User: What chemical problem does the Hypervirulence associated protein TUDOR domain-containing protein of the Enterobacter cloacae complex pose for this 85-residue minibinder?

Target: MEFKKGDVVTWSSQAAGSWKTKTGVITEVWEYKKQTRYTVKVDPKEGSTAKPKFYYPRTSALQKVS

Starting binder: GNELEKFLIRFAVFKPEKIARRIAESIAKEVISKFKIKKWTFSFIKKGKNIFVGILVPEIYQKFIVDIQDLILNNYGIDADVELQ

Here is the predicted structure of the unmutated complex.
Amino acid sequence: MEFKKGDVVTWSSQAAGSWKTKTGVITEVWEYKKQTRYTVKVDPKEGSTAKPKFYYPRTSALQKVS
Amino acid sequence: GNELEKFLIRFAVFKPEKIARRIAESIAKEVISKFKIKKWTFSFIKKGKNIFVGILVPEIYQKFIVDIQDLILNNYGIDADVELQ
């Protein structure tokens, strides 16, 4: 189960008082103590002035879209 | 706090409120002690029957994100989400 920069991925988050599925783009692949980890960028909805958000989900939580 | 922005470590505790608070506080204390985290903020939010916990830590502790997630999962069975603020 390997992902690469540019992959669109999804995962579920129970933070912030709701159980929500997030979708984002892998912007960084990095290694930490022999674990491959990913930085995932989630853009705001079209028309929003919010900043993109960056997440560090576990690899096992990620699914490639389609 | 003052410089307690950057990483929000979030998880839910599916227990009655009193028990969930004790578990959440134990997790926070263990994380902060092990990684010697300073200037952190703790939040505890009840939404219906669910308890949501946030530990906000300074960006300088970025190198410990994986270890923090592993600690919480391994010691408490909880899969913590981490958001860069």
């Amino acid at each position: 189960m390997e992902f690469k920069k540019g992959d669109v991925v999804t995962w579920s988050s129970q933070a912030a008082g709701s159980w929500k599925t997030k979708t984002g783009v892998i912007t960084e692949v990095w290694e930490y103590k022999k674990q491959t980890r990913y930085t995932v960028k989630v853009d705001p909805k079209e028309g929003s002035t919010a900043k993109p958000k960056f997440y560090y989900p576990r690899t096992s939580a990620l699914q490639k879209v389609s | 706090g003052n410089e307690l922005e950057k990483f929000l470590i979030r998880f839910a505790v599916f227990k009655p409120e009193k028990i969930a608070r004790r578990i959440a506080e134990s997790i926070a204390k263990e994380v902060i002690s092990k990684f010697k985290i300073k200037k952190w903020t703790f939040s505890f939010i009840k939404k219906g029957k669910n308890i949501f916990v946030g530990i906000l830590v300074p960006e300088i502790y970025q190198k410990f994100i994986v270890d923090i997630q592993d600690l919480i999962l391994n010691n408490y069975g909880i899969d913590a989400d981490v958001e860069l603020q």

Advisor: The site mixes aromatic rings, positive charges and an exposed strand edge, so a binder must combine packing, charge pairing and backbone hydrogen bonds. The binder's fourth strand pairs with target Phe54 and Tyr56, while its second helix faces target Trp30, Tyr32, Arg37 and Arg58. All structures and binding changes here are computed predictions, not measurements. Each round makes replacements in the template, the best binder so far.

User: Does D70Y cost us anything in binding to the target?

Advisor: No cost; predicted binding holds, and the template stays. Binder Asp70, in the second helix, forms a salt bridge with target Arg58. The variant cannot be placed reliably, so whether tyrosine compensates is unknown.

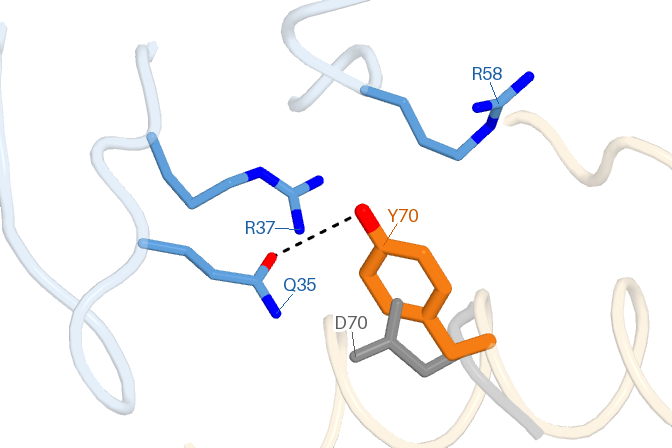
D70Y near target Gln35, Arg37 and Arg58, with the old side chain gray, the new one orange and target residues blue. Throughout, dashed lines are the polar contacts of just the one model drawn; the text goes by what most predictions agree on, which may be fewer bonds.

User: With K47H+D81A, is binding tightened or loosened?

Advisor: Loosened, by the look of the prediction. Binder Lys47 only grazes target Gly17, whereas fourth-strand Asp81 hydrogen-bonds to target Ser13 and pairs with Lys22. Losing that acid is a plausible cause, but the replacements come together and the new geometry is uncertain.

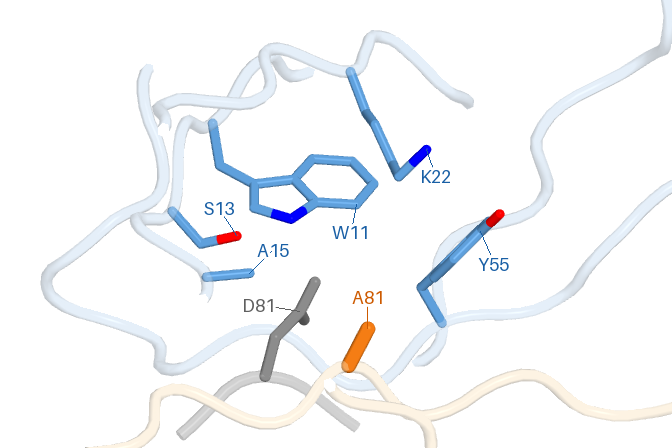
D81A beside target Trp11, Ser13, Lys22 and Tyr55.

User: Where does F14K+L73K stand relative to the template?

Advisor: Level with it in predicted binding. Binder loop residue Phe14 rests against target Gln14, while lysine there finds no lasting partner. On the second helix, Lys73 lies against target Arg58 as leucine does, perhaps using its hydrocarbon stem.

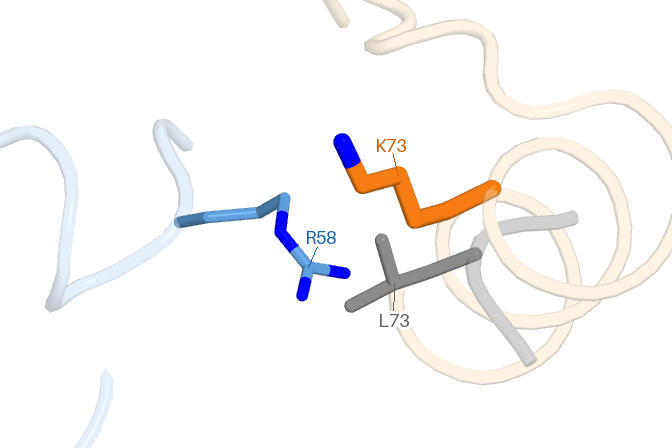
L73K beside target Arg58.

User: Would F14W+D70E leave the binder binding any differently?

Advisor: No, essentially no differently, as modelled. The positions facing target Gln14 and Arg58 stay aromatic and acidic respectively, which may explain the tolerance, although the new contacts are unresolved.

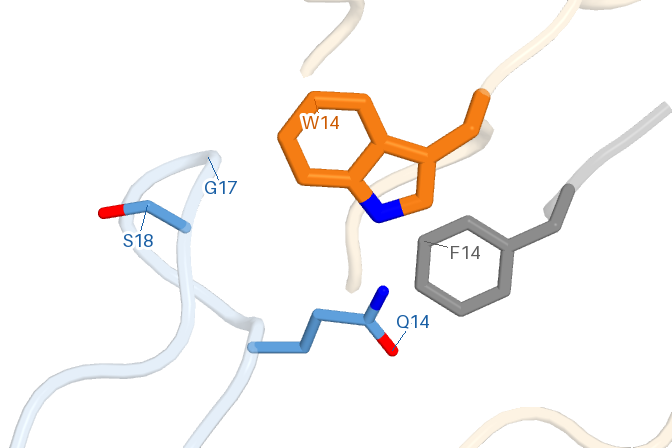
F14W near target Gln14, Gly17 and Ser18.

User: Is V66Y+D70S an improvement over the template?

Advisor: No, it is predicted to be on par. Binder Val66 nestles against target Trp30, Tyr32 and Arg37. Tyrosine adds bulk there, and serine removes a charge facing target Arg58. Without a dependable structure, the tolerance goes unexplained.

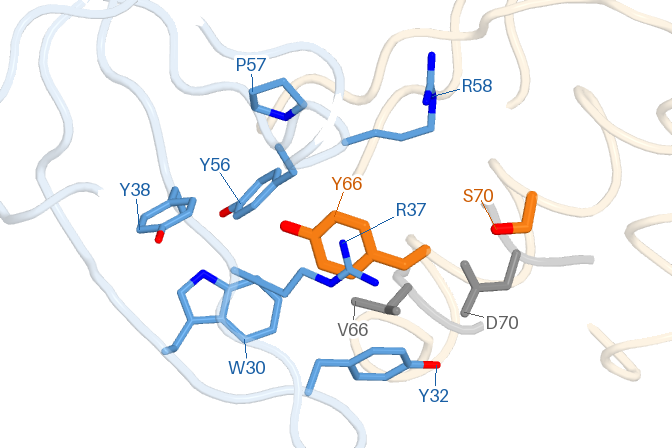
V66Y+D70S among target Trp30, Tyr32, Arg37, Tyr56 and Arg58.

User: Does D70N leave affinity intact?

Advisor: Yes, computed affinity is intact. The salt bridge to target Arg58 becomes a hydrogen bond, and binder Lys63 loses its backbone hydrogen bond to target Tyr32. Charge at position 70 appears dispensable.

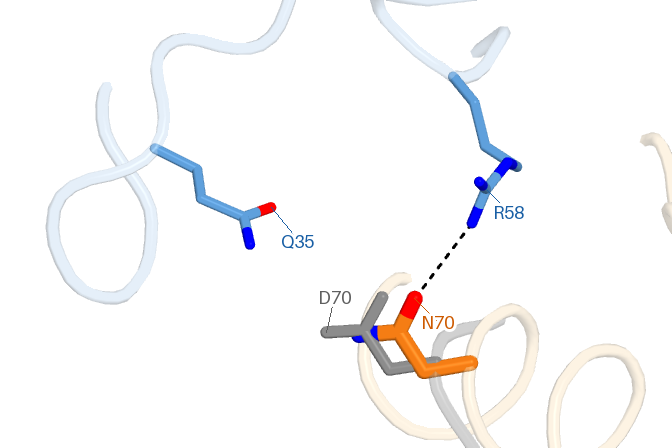
D70N beside target Gln35 and Arg58.

User: Does E83D cost us anything in binding?

Advisor: Yes, predicted binding falls, so the starting design remains the template. Binder Glu83, on the fourth strand, lies against target Lys53 and Tyr55, making a salt bridge and a hydrogen bond respectively. Aspartate is one carbon shorter and may reach them poorly in this template, though its placement is uncertain.

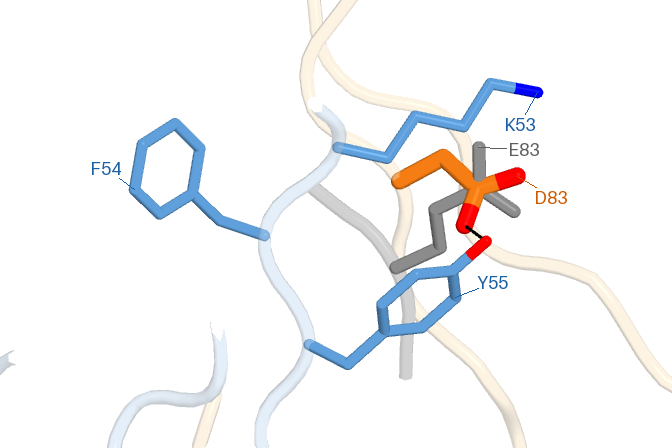
E83D beside target Lys53, Phe54 and Tyr55.

User: With Q62R+Q69D, is binding tightened or loosened?

Advisor: Tightened, according to the prediction, and this becomes the template. Binder Gln69 hydrogen-bonds to target Arg37 and the Tyr56 backbone. Asp69 trades those bonds for packing and a salt bridge with target Arg58, keeping its backbone bond to that residue. Binder Gln62 brushes target Tyr56, while Arg62 has no stable contact. An acid suits this positive patch, but neither replacement is tested alone.

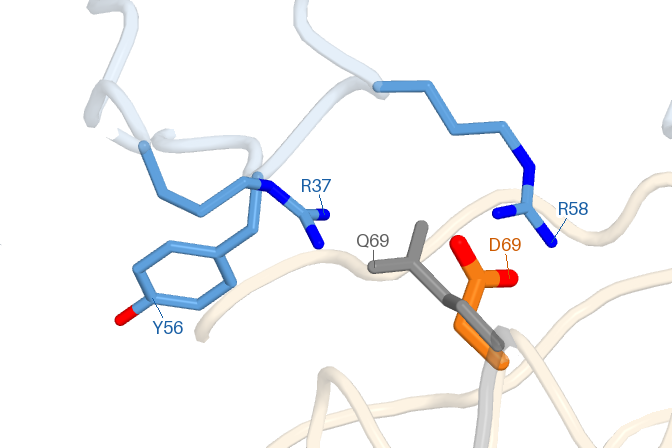
Q69D among target Arg37, Tyr56 and Arg58.

User: Where does L73E stand relative to the template?

Advisor: Far behind it in predicted binding. Binder Leu73 leans on target Arg58, and the variant has no trustworthy placement. Since lysine is tolerated in an earlier round, glutamate may crowd too much negative charge among the binder acids already around that arginine.

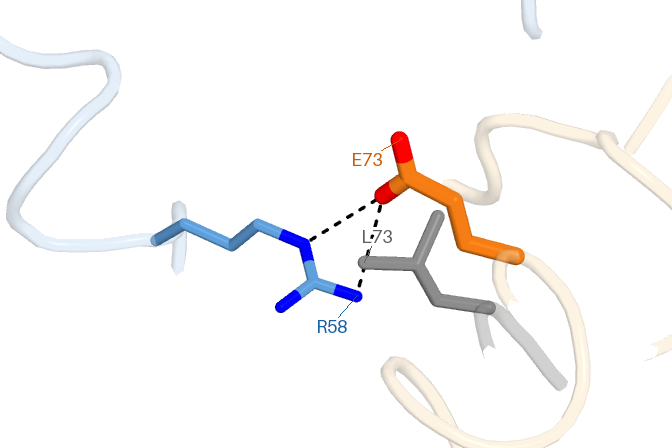
L73E beside target Arg58.

User: Would D81E make the binder bind any differently?

Advisor: Yes, more strongly in the prediction, so it is carried forward. Binder Glu81 keeps the salt bridge to target Lys22 and the contact with Ala15, gives up the Ser13 hydrogen bond, and now lies against Tyr55. The extra carbon probably lets it reach that ring while staying paired. Binder Arg62 also settles against target Tyr56.

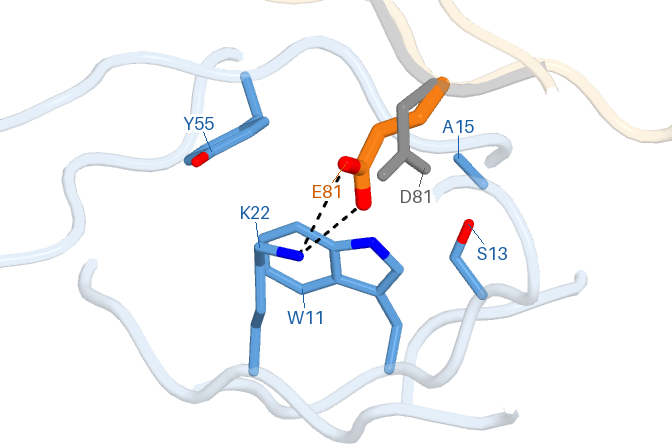
D81E among target Ser13, Ala15, Lys22 and Tyr55.

User: Is D69Q an improvement over the template?

Advisor: No, it is computed to be on par, and Asp69 stays. Restoring glutamine swaps this template's salt bridges with target Arg37 and Arg58 for a hydrogen bond to the Tyr56 backbone, while the backbone bond to Arg58 persists. Binder Arg62 loses touch with target Tyr56. This cautions against crediting the earlier gain to Asp69 alone.

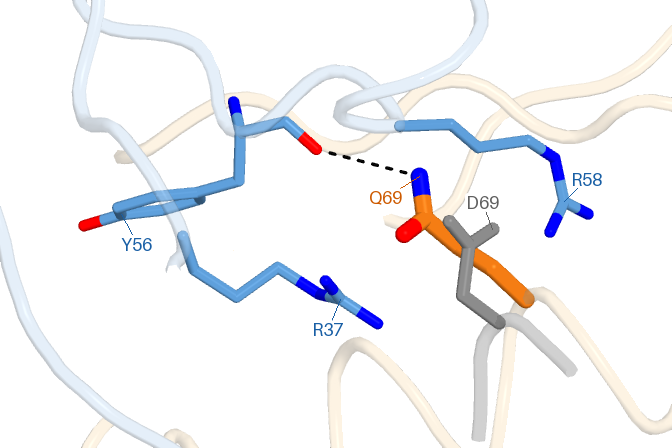
D69Q among target Arg37, Tyr56 and Arg58.

User: Does E83P leave affinity intact?

Advisor: No, predicted affinity drops sharply. Binder Glu83 pairs with target Lys53 and rests on Tyr55, and its neighbours Val82 and Leu84 bond to the target's backbone. Proline removes the acid and probably distorts that strand, though no reliable structure confirms it.

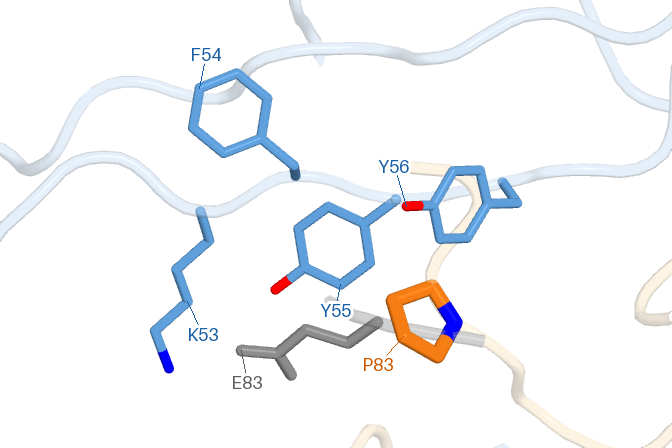
E83P, overlaid on the template's pose, beside target Lys53, Phe54, Tyr55 and Tyr56.

User: Does F7Y+I55R cost us anything in binding?

Advisor: No, it brings a large predicted gain and becomes the template. Binder Phe7, on the first strand, has no steady contact by this stage, whereas Tyr7 meets target Tyr56. Third-strand position 55 has no consistent partner with either side chain.

Elsewhere, binder Ala12, Ile51 and Val53 gain contacts with target Ala15, Gly17 and Ala16 respectively. Binder Phe52 leaves target Ala16, Glu81 leaves target Ala15, and Asp69 loses its salt bridge to target Arg58. The binder may sit better against the target's loop, but the credit belongs to the pair.

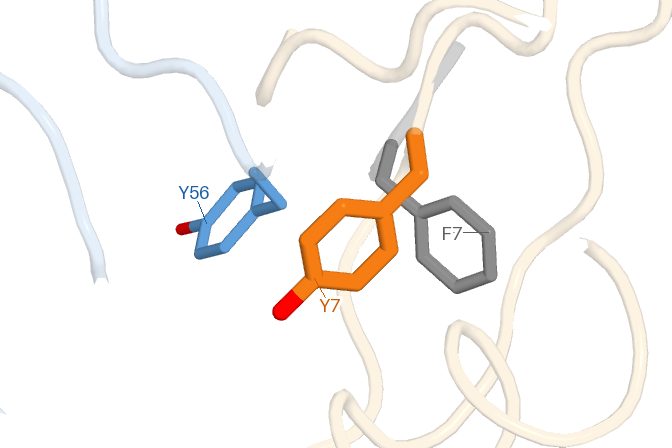
F7Y beside target Tyr56.

User: With K63T, is binding tightened or loosened?

Advisor: Seemingly neither, as modelled. Lysine and threonine at this second-helix position both touch target Tyr32, suggesting that the contact needs neither length nor charge.

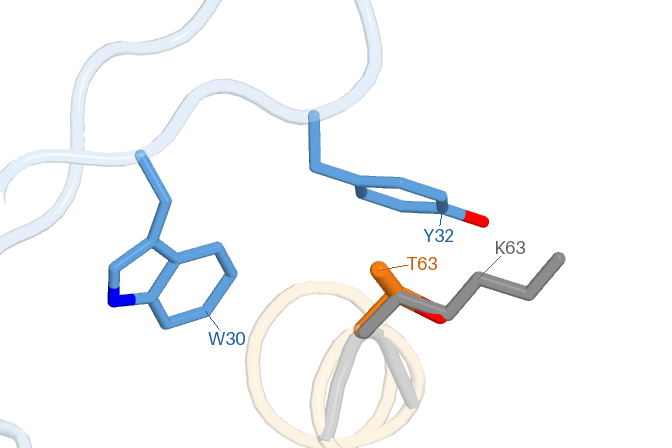
K63T near target Trp30 and Tyr32.

User: Where does D69N+E83D stand relative to the template?

Advisor: Level with it in the prediction. Binder Asn69 loses the salt bridge to target Arg37 but keeps the backbone bond to Arg58. Binder Asp83 still meets target Tyr55, while Val82 and Leu84 lose their packing against target Tyr56. This template's Glu83 already lacks the bridge to target Lys53, which may be why shortening it now seems harmless.

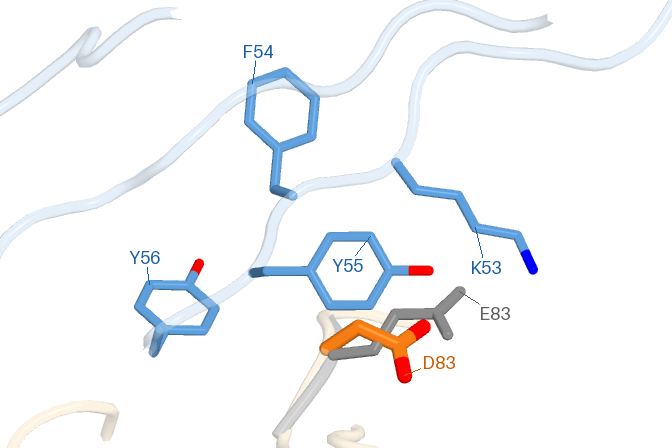
E83D beside target Lys53, Phe54, Tyr55 and Tyr56.

User: Would D69E+D79E make the binder bind any differently?

Advisor: No, essentially no change is expected. Binder Glu69 preserves the bonds to target Arg37 and Arg58. Loop residue Asp79 pairs with target Arg58, whereas Glu79 merely skims target Ala15. Binder Ala12 gains a backbone bond to that alanine and Asp70 loses a hydrogen bond to target Gln35, so the changes may cancel.

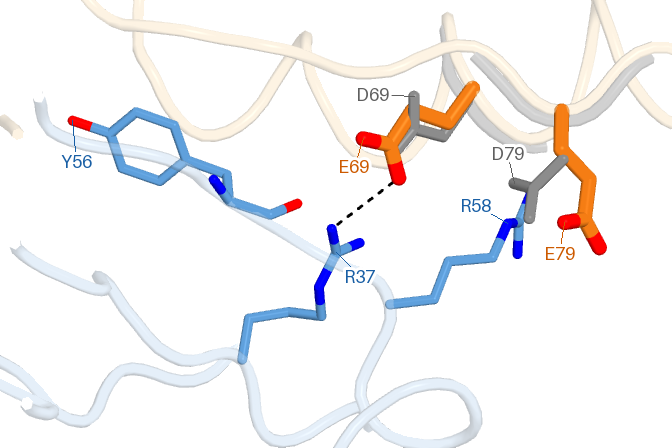
D69E+D79E with target Arg37, Tyr56 and Arg58.

User: Is F11N+E83Y an improvement over the template?

Advisor: No, it is a large predicted step backward. Binder Phe11 hardly reaches target Ala15, and Glu83 rests on target Tyr55. Asparagine might unsettle the first strand, or tyrosine might crowd the paired strands, but the variant's arrangement is too uncertain to tell.

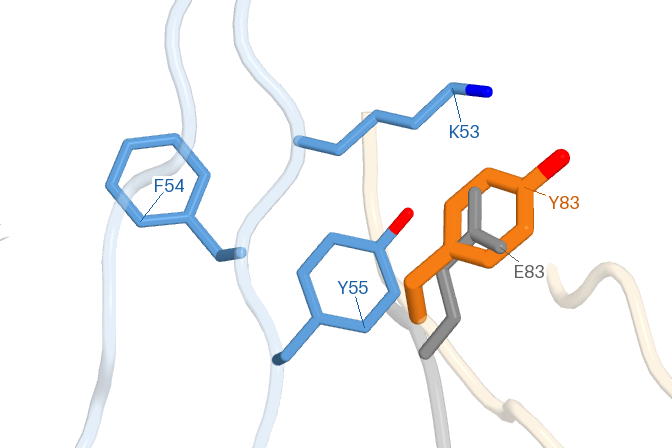
E83Y beside target Lys53, Phe54 and Tyr55.

User: Does K47L+D69Y leave affinity intact?

Advisor: Yes, modelled affinity is intact. Binder position 47 stays at the fringe of the target's loop. Binder Tyr69 gives up the bridge to target Arg37 but lies against Tyr56 and Arg58, hydrogen-bonds to the Tyr56 backbone and retains the backbone bond to Arg58. Binder Asp70 loses its bond to target Gln35. Packing seems able to stand in for charge here.

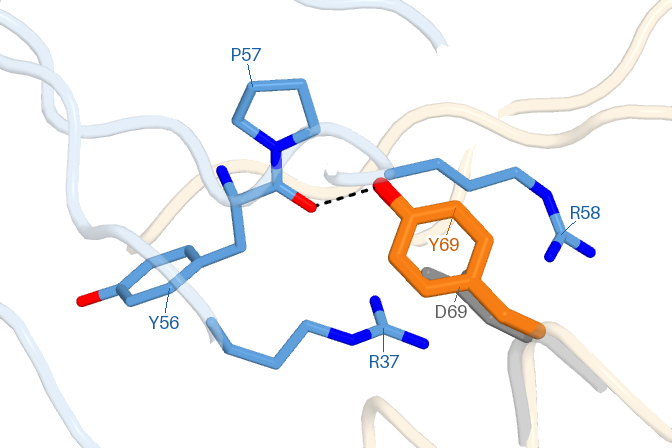
D69Y among target Arg37, Tyr56 and Arg58.

User: Does I51S+R62L cost us anything in binding?

Advisor: No cost; predicted binding holds. Binder Ser51 replaces packing against target Gly17 with a hydrogen bond to its backbone. Binder Leu62 lacks arginine's salt bridge to target Glu28 but still covers Trp30 and Tyr56, so that bridge appears optional. Binder Glu83 gains a hydrogen bond to target Tyr55.

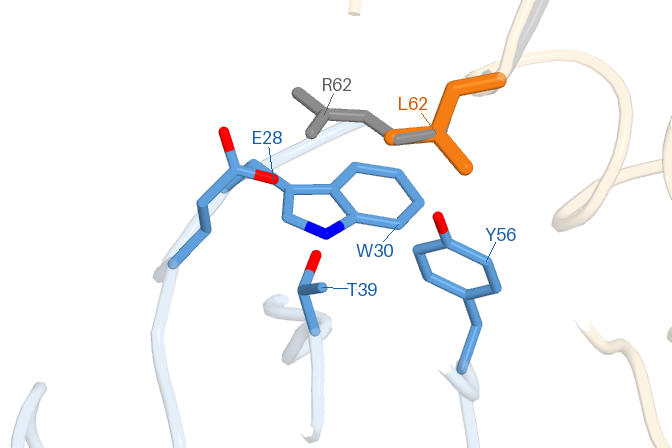
R62L among target Glu28, Trp30 and Tyr56.

User: Which design comes out best?

Advisor: The template carrying F7Y+I55R+Q62R+Q69D+D81E, which has a confidently modelled interface and is predicted to bind far better than the start.

Its sequence: GNELEKYLIRFAVFKPEKIARRIAESIAKEVISKFKIKKWTFSFIKKGKNIFVGRLVPEIYRKFIVDIDDLILNNYGIDAEVELQ

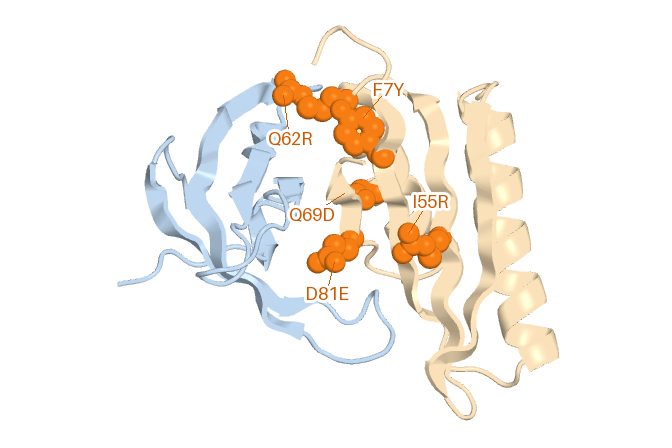
The whole final complex, with the target pale blue, the binder pale orange and side chains that differ from the start as orange spheres.

User: What does this target want from a binder?

Advisor: The predictions favor an undistorted strand, with binder Val82 and Leu84 bonded to the backbone of target Tyr56 and Phe54. Glutamate at binder position 81, reaching target Trp11, Lys22 and Tyr55, is the only gain traced to a single replacement. Glutamate is also the safest choice at 83.

Along the binder's helix, they favor hydrocarbon surface at 62, 65 and 66 against the target's aromatic rings, and leucine at 73 against target Arg58. Binder acids at 67, 69, 70 and 79 meet target Lys33, Arg37 and Arg58, although 69 and 70 also accept neutral side chains. Binder Tyr7 and Arg55 are favored together, with close packing on the target loop from Gln14 to Gly17.

The predictions argue against proline at 83, the pairs F11N+E83Y and K47H+D81A, and glutamate at 73: a nearby positive charge on the target does not make every added acid useful.